The target was a glyoxalase-like domain-containing protein from Pseudonocardiaceae, or possibly one domain of it.

Target sequence: MSPIGMTTTATGTPCWLEISTPDPAATKRFYSALFGWEFEGAVATLFGDPVAGVRHEPEAALGWTPYLSISDFAETAARAKRYGGKLIGEPDPEGRSLLRDPAGTRVGLCVPSQAWRFTAGVPGSLVWAELVTARATLADRFYGAVFGHEQRQFGDGRKFDYVVWYSGGESVLARVRMALDTPPDVPARWIAQFAVDPDLGFEATLGRARRLGARLRFKPYTSALGRVAVLSDPLGTRFAIIDPEAADESAWGAGSDDPYDD

Starting binder: MLTEKEIKEIIKALIEALAELSEEMTPEEVEDEILDFYGVKNIEELVKYLKKNEYTKEDILRSMFNGVFPGGPPFSDEEYEAFKEKTE

Modelled complex:
């Protein structure tokens, strides 16, 4: 058992989450007001439990970046390079590093340590993350090869092309192909989904986000994991809120690798 | 064949129609999403992009709809037909 709190032992599972922002103070104000996060320096907490980090990037808002658990940095970095990824920057003192995947999107690497803690799956924290990309097949190939994710296709593969990635039999992330007719050079991004407080509910949380300056990116919809609204925060970073109590397991349709579904 | 002025007028009309069809998004939110969908900074850049790539009115209509109402379970062909009716 790892003494580092909520870091998972399964390779390729989210073990940290970080937002890159040119204005940490504005970012902290927004997410504090929306989710009740408190900050210990660059670390957001709920009731003392770490839920995310804030990274100052003065010249670019890079968005939310998930960090994925790995067992061996050198081995993972070598696989990433073989499949078109590139290391960026130096590893931090916590043993976390950043990669750029072949489509140019950042993803983090985390070797679990004794001191590390990450809380997810509770109200106000990360529940899900999706990579939205025009290069969906490239993403499947890279993340599958580097992190060992098993993959299951949902949707028709054309209008709705959604692949769930699995580690150790558990769903850990997804990627979704960008909408039809998206220009080929539009950059991919991660959309982190944060659980609403069930005592407030989805609509009240959405209304609060918009009063705080968030903008709605799509009409809210129901997914297999819950009722979702995709937003941009006041600085333009995409994220989502999700109400897991309103999930519709049939919303994605049958998976393409289901052995019992014809 | 479309001029930049014609393209700009089409874009503005479609933004209003898409906002109305969405029932929840403001025209400003629709514009922001459209600019992001095409990977451009503002309407002037969008006009130049669409002109350079020789978009027809039908191309603009379809691609802007898909940019705001991406495919999959929450959206349907009925929504696209309703959008087409609003742009007549």

All structures and effects described here were computed by a prediction model, not measured.

With phenylalanine 37 to glutamine, tyrosine 38 to lysine and proline 73 to glutamine, predicted binding improved greatly. Tyr38 had only grazed the target, whereas Lys38 formed a salt bridge with target Asp181, hydrogen-bonded to its backbone and packed against target Pro183. Both glutamines made lighter contact than the residues they replaced, so the new charge pair was the likeliest contributor. This candidate became the incumbent, the best design so far and the base for further mutations.

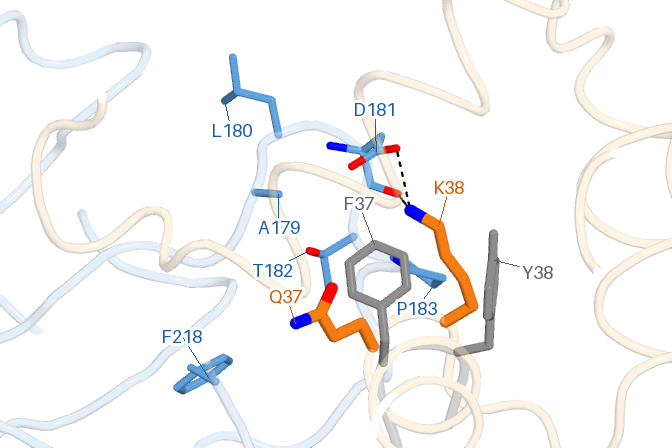
Phenylalanine 37 to glutamine and tyrosine 38 to lysine near target Asp181 and Pro183, with old side chains gray, new ones orange and target residues blue. Each close-up shows one of several predicted models, with close polar atoms joined by dashes; some don't hold up in repeat predictions, and the text doesn't count them.

Per the model, serine 22 to glutamate, tyrosine 55 to asparagine and glycine 67 to aspartate probably impaired recognition severely. Asp67 put a negative charge near target Asp181, Asn55 lost the tyrosine's hydrogen bond to that residue, and Glu22 lost a backbone hydrogen bond to target Lys219. Any of these could have hurt, and the incumbent stayed.

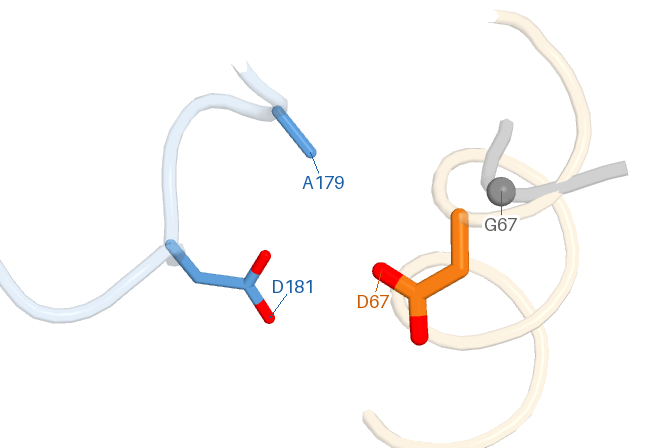
Glycine 67 to aspartate near target Ala179 and Asp181.

The variant with glutamate 23 to phenylalanine and glutamate 28 to leucine showed poorer predicted binding and was dropped. Neither hydrophobic replacement kept steady contact with the target, and the backbone hydrogen bond between Glu28 and target Arg215 disappeared.

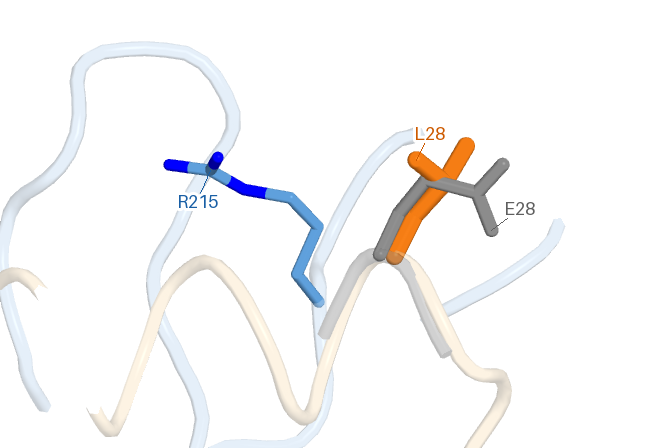
Glutamate 28 to leucine near target Arg215.

With glutamate 29 to valine and glutamine 73 to glutamate, modelled binding weakened sharply, so neither was kept. Glu29 had formed a salt bridge with target Arg210 and a hydrogen bond to the backbone of target Leu216. Valine's side chain could do neither, and it packed against target Arg217 instead. Position 73 remained marginal, which pointed to Glu29 as the greater loss.

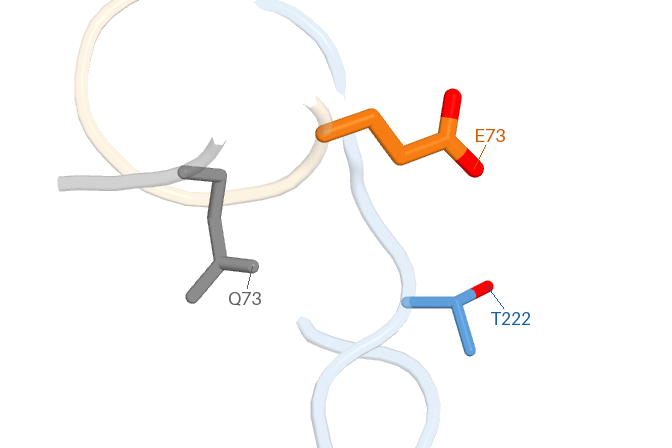
Glutamine 73 to glutamate near target Thr222, with the old binder overlaid on the new pose.

Per the model, glutamate 24 to serine, methionine 25 to leucine and glutamine 73 to proline probably left recognition intact. Ser24 kept the backbone hydrogen bond to target Arg210, Leu25 still packed against target Leu216 and Phe218, and Pro73 met target Ala251 and Trp252. Shedding Glu24's repulsion with target Glu203 may have offset its lost packing on target Pro220. The incumbent was retained.

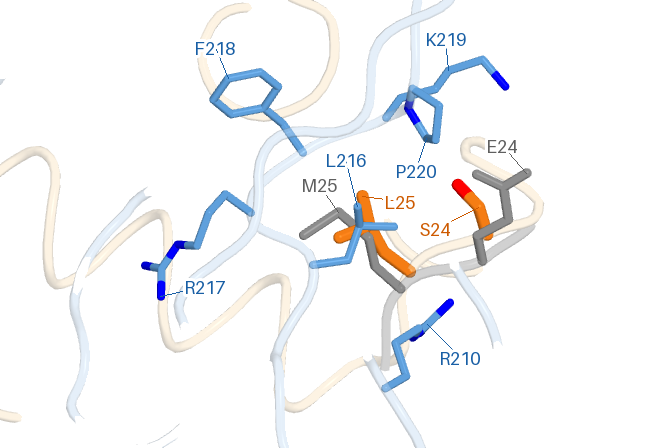
Methionine 25 to leucine and glutamate 24 to serine near target Arg210, Leu216 and Phe218.

The candidate carrying glutamate 24 to aspartate and glutamate 29 to asparagine showed poorer computed binding and was set aside. Asp24 took over the salt bridge to target Arg210, while the shorter, neutral Asn29 only brushed target Arg215 and Leu216. Pairing the arginine from another position apparently did not replace everything Glu29 had done.

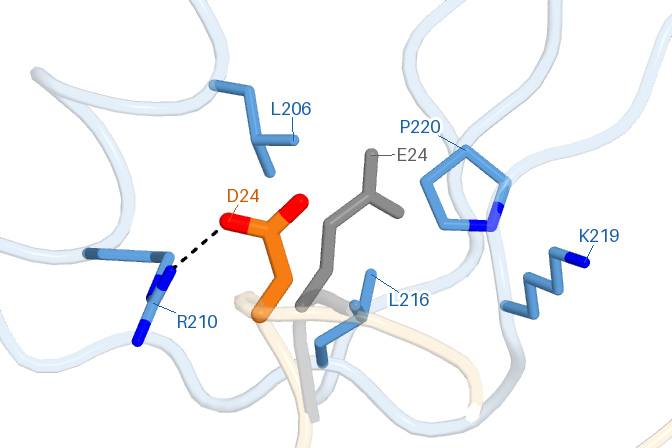
Glutamate 24 to aspartate near target Arg210 and Leu216.

With asparagine 66 to glutamine and proline 70 to glycine, predicted binding improved, giving a new incumbent. The longer Gln66 reached target Ala179, while Gly70 gave up the proline's packing on target Phe218. Binder Glu24 also traded its proximity to target Glu203 for a salt bridge with target Lys219. A more flexible loop may have allowed this adjustment, but neither mutation was tested alone.

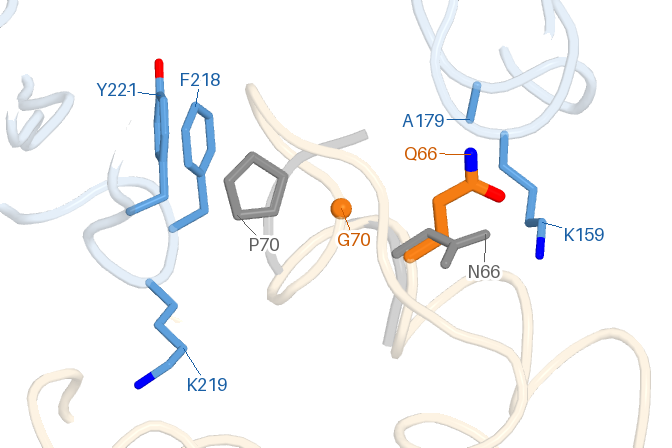
Proline 70 to glycine and asparagine 66 to glutamine near target Ala179 and Phe218.

The model suggested that glutamate 29 to glutamine and glutamine 73 to histidine probably impaired recognition, and both were discarded. His73 added packing on target Phe160 and Tyr162 and a hydrogen bond to target Tyr221. Gln29, however, lost the links to target Arg210 and Leu216. Since glutamine is close to glutamate in size, the charge itself seemed to matter.

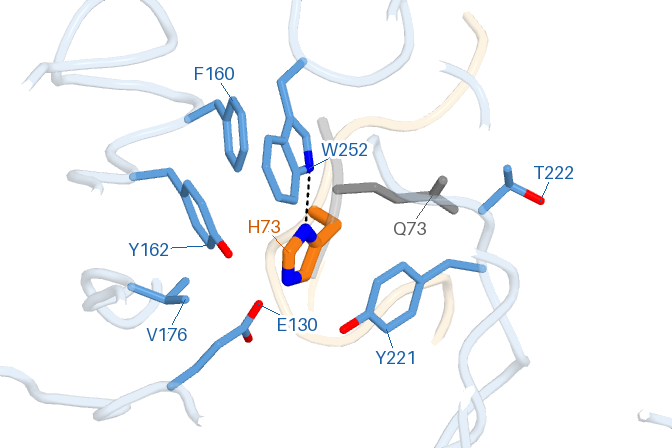
Glutamine 73 to histidine near target Phe160, Tyr162 and Tyr221.

The variant with lysine 38 to glutamate and valine 68 to alanine showed far poorer predicted binding and was not kept. Reversing the charge at position 38 removed the salt bridge to target Asp181. Ala68 lost the backbone-to-backbone hydrogen bond with target Lys219, suggesting that valine's bulk had helped position the main chain.

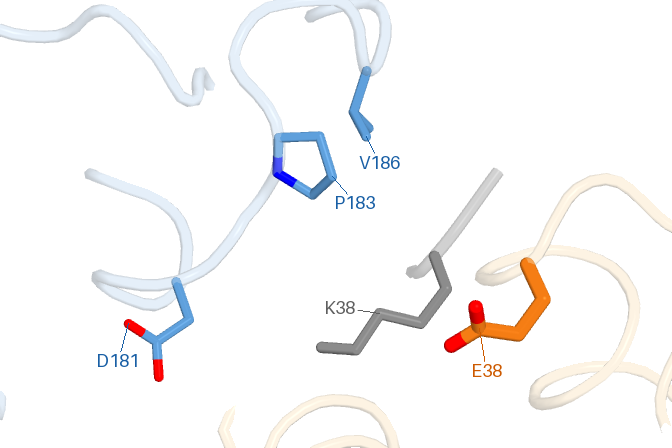
Lysine 38 to glutamate near target Asp181 and Pro183.

With glutamate 29 to arginine and lysine 38 to arginine, modelled binding weakened, and the incumbent stood. Arg38 preserved the salt bridge to target Asp181 and the packing on target Pro183. Arg29 lost the glutamate's interactions and brought a positive charge near target Arg215, making it the likelier cause.

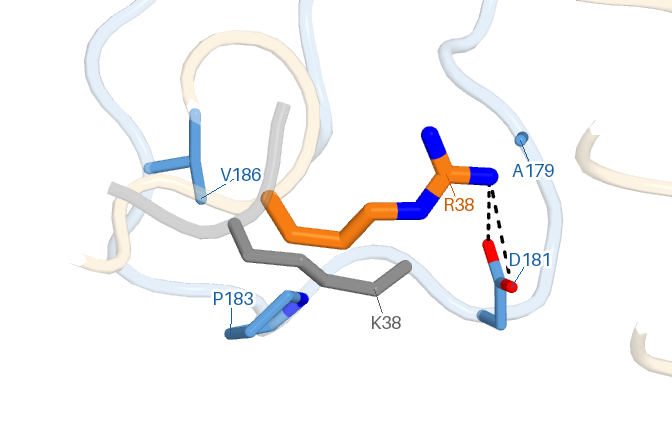
Lysine 38 to arginine near target Asp181 and Pro183.

Per the model, glutamine 37 to glutamate, lysine 38 to isoleucine and glycine 72 to serine probably impaired recognition greatly, so none was carried forward. Positions 37 and 72 touched the target only lightly before and after. Ile38 could not pair with target Asp181, and binder Tyr55 lost its hydrogen bond there too, which plausibly explained the decline.

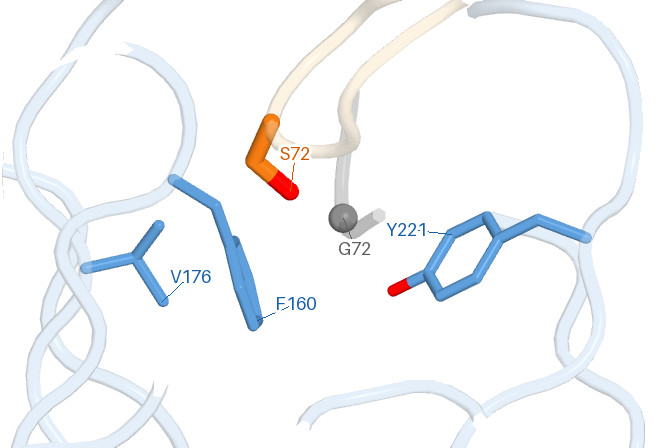
Glycine 72 to serine near target Phe160, Val176 and Tyr221.

The candidate with glutamate 33 to methionine and aspartate 36 to proline showed poorer computed binding and was dropped. Glu33 had formed salt bridges with target Arg217 and Arg238, and Asp36 with target Arg189 and Arg238. Met33 packed along target Leu216 to Phe218, but that apparently could not compensate for the lost charge pairs. Proline may also have strained the binder's helix.

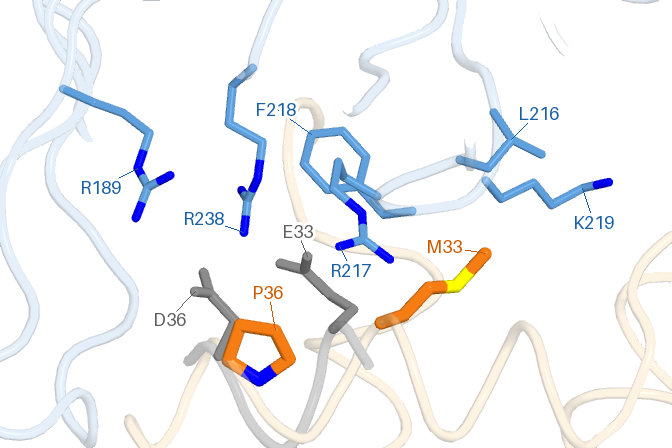
Glutamate 33 to methionine and aspartate 36 to proline near target Arg189, Arg217 and Arg238.

With lysine 38 to arginine and valine 68 to alanine, predicted binding weakened greatly, leaving the incumbent in place. Arg38 still paired with target Asp181, though it no longer packed on target Pro183. Ala68 again lost the backbone bond to target Lys219, and binder Ser22 and Glu24 lost their links to that lysine too. The repetition cast suspicion on the alanine, without clearing the arginine.

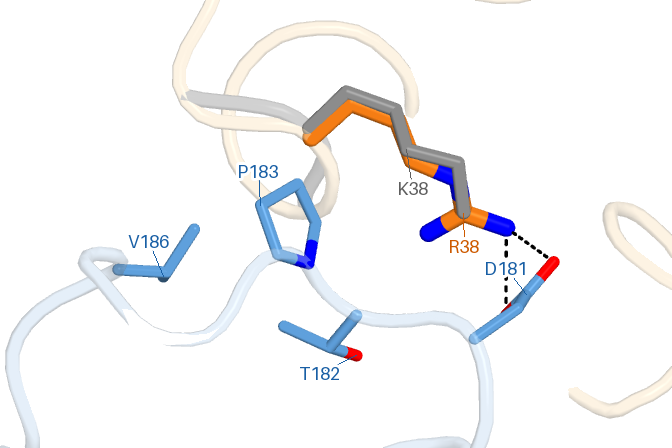
Lysine 38 to arginine near target Asp181, Thr182 and Pro183.

According to the model, lysine 38 to glutamine, tyrosine 55 to glutamine and phenylalanine 69 to tyrosine probably impaired recognition severely, and all were discarded. Neither glutamine held steady contact, so target Asp181 lost the lysine's salt bridge and the tyrosine's hydrogen bond. Tyr69 packed on target Lys219 as phenylalanine had, but binder Val68 lost its backbone bond there.

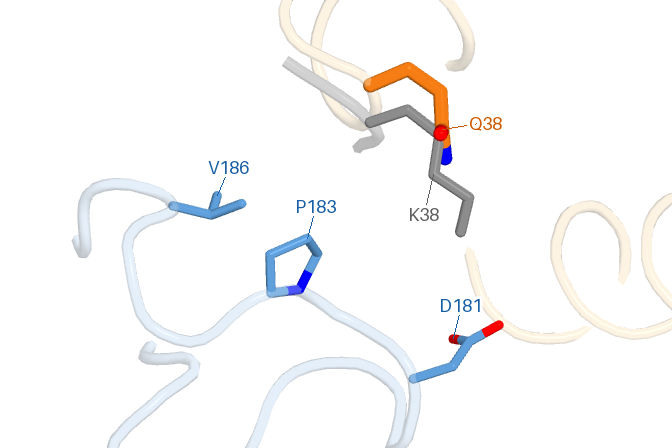
Lysine 38 to glutamine near target Asp181 and Pro183.

The variant with glutamate 29 to methionine, aspartate 32 to glutamate and glycine 72 to lysine showed poorer predicted binding and was set aside. Glu32 paired with target Arg215 and Arg217, and Lys72 reached target Val132 and Val176. Met29 packed on target Leu216 but lost the glutamate's polar bonds, again suggesting that packing alone was insufficient there.

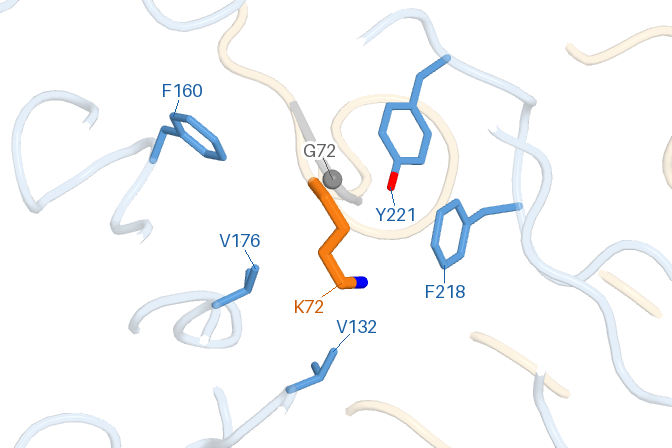
Glycine 72 to lysine near target Val132 and Val176.

With glutamate 24 to tyrosine and valine 68 to isoleucine, modelled binding improved, and this candidate became the incumbent. Tyr24 gave up the salt bridge to target Lys219 but packed against target Glu203, Leu206, Leu216 and Pro220, and hydrogen-bonded to target Glu203 and Arg227. An aromatic ring bearing a hydroxyl suits such a mixed hydrophobic and polar patch. Ile68 kept the backbone bond to target Lys219, so the tyrosine was the likelier source of the gain.

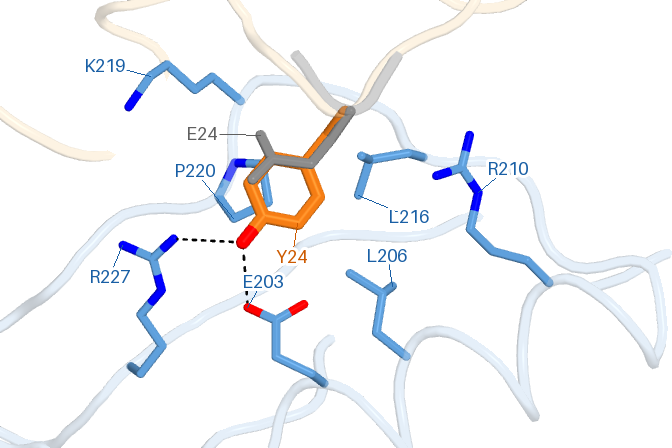
Glutamate 24 to tyrosine near target Glu203, Leu206, Leu216, Pro220 and Arg227.

Per the model, tyrosine 24 to aspartate and glutamine 73 to proline probably impaired recognition, so neither was kept. Asp24 restored the salt bridge to target Lys219, but lost most of the ring's packing and placed a like charge near target Glu203. Pro73 still packed on target Tyr221 and had appeared in an earlier neutral candidate, which implicated the loss of tyrosine.

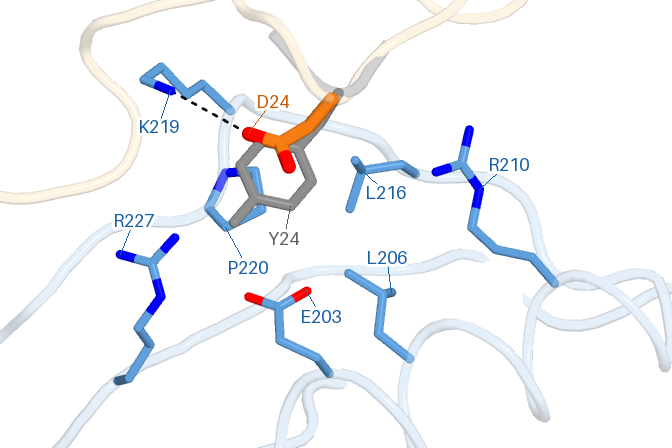
Tyrosine 24 to aspartate near target Glu203, Leu206 and Lys219.

The best design therefore combined Tyr24, Gln37, Lys38, Gln66, Ile68, Gly70 and Gln73. It was predicted to bind far better than the starting binder, with a confidently modelled interface.

Final binder: MLTEKEIKEIIKALIEALAELSEYMTPEEVEDEILDQKGVKNIEELVKYLKKNEYTKEDILRSMFQGIFGGGQPFSDEEYEAFKEKTE

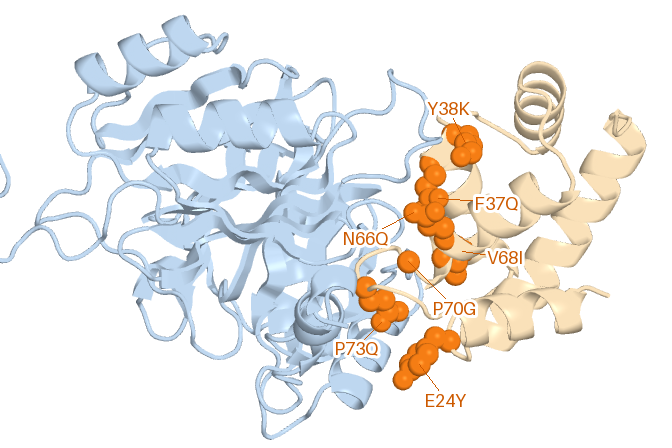
The final complex, with the target pale blue, the binder pale orange and side chains that differ from the start as orange spheres.

The predictions favored a binder that matched the target's charges. Binder Glu29, Asp32, Glu33 and Asp36 faced target Arg210, Arg215, Arg217, Arg238 and Arg189, and every candidate that replaced Glu29 fared worse. Target Asp181 was best served by lysine at binder position 38, supported by hydrogen bonds from binder Tyr55 and Ser63. The model also favored tyrosine at binder position 24, against target Leu206, Leu216 and Pro220, and valine or isoleucine at binder position 68, whose backbone bonded to target Lys219.

The changes to avoid, by these predictions, were neutralizing or reversing those charge pairs, placing acids near target Asp181 or Glu203, and shrinking binder position 68 to alanine. Extra contacts at binder positions 72 and 73 did not make up for losses at the main sites. Because mutations always came in groups, each of these preferences remained an inference.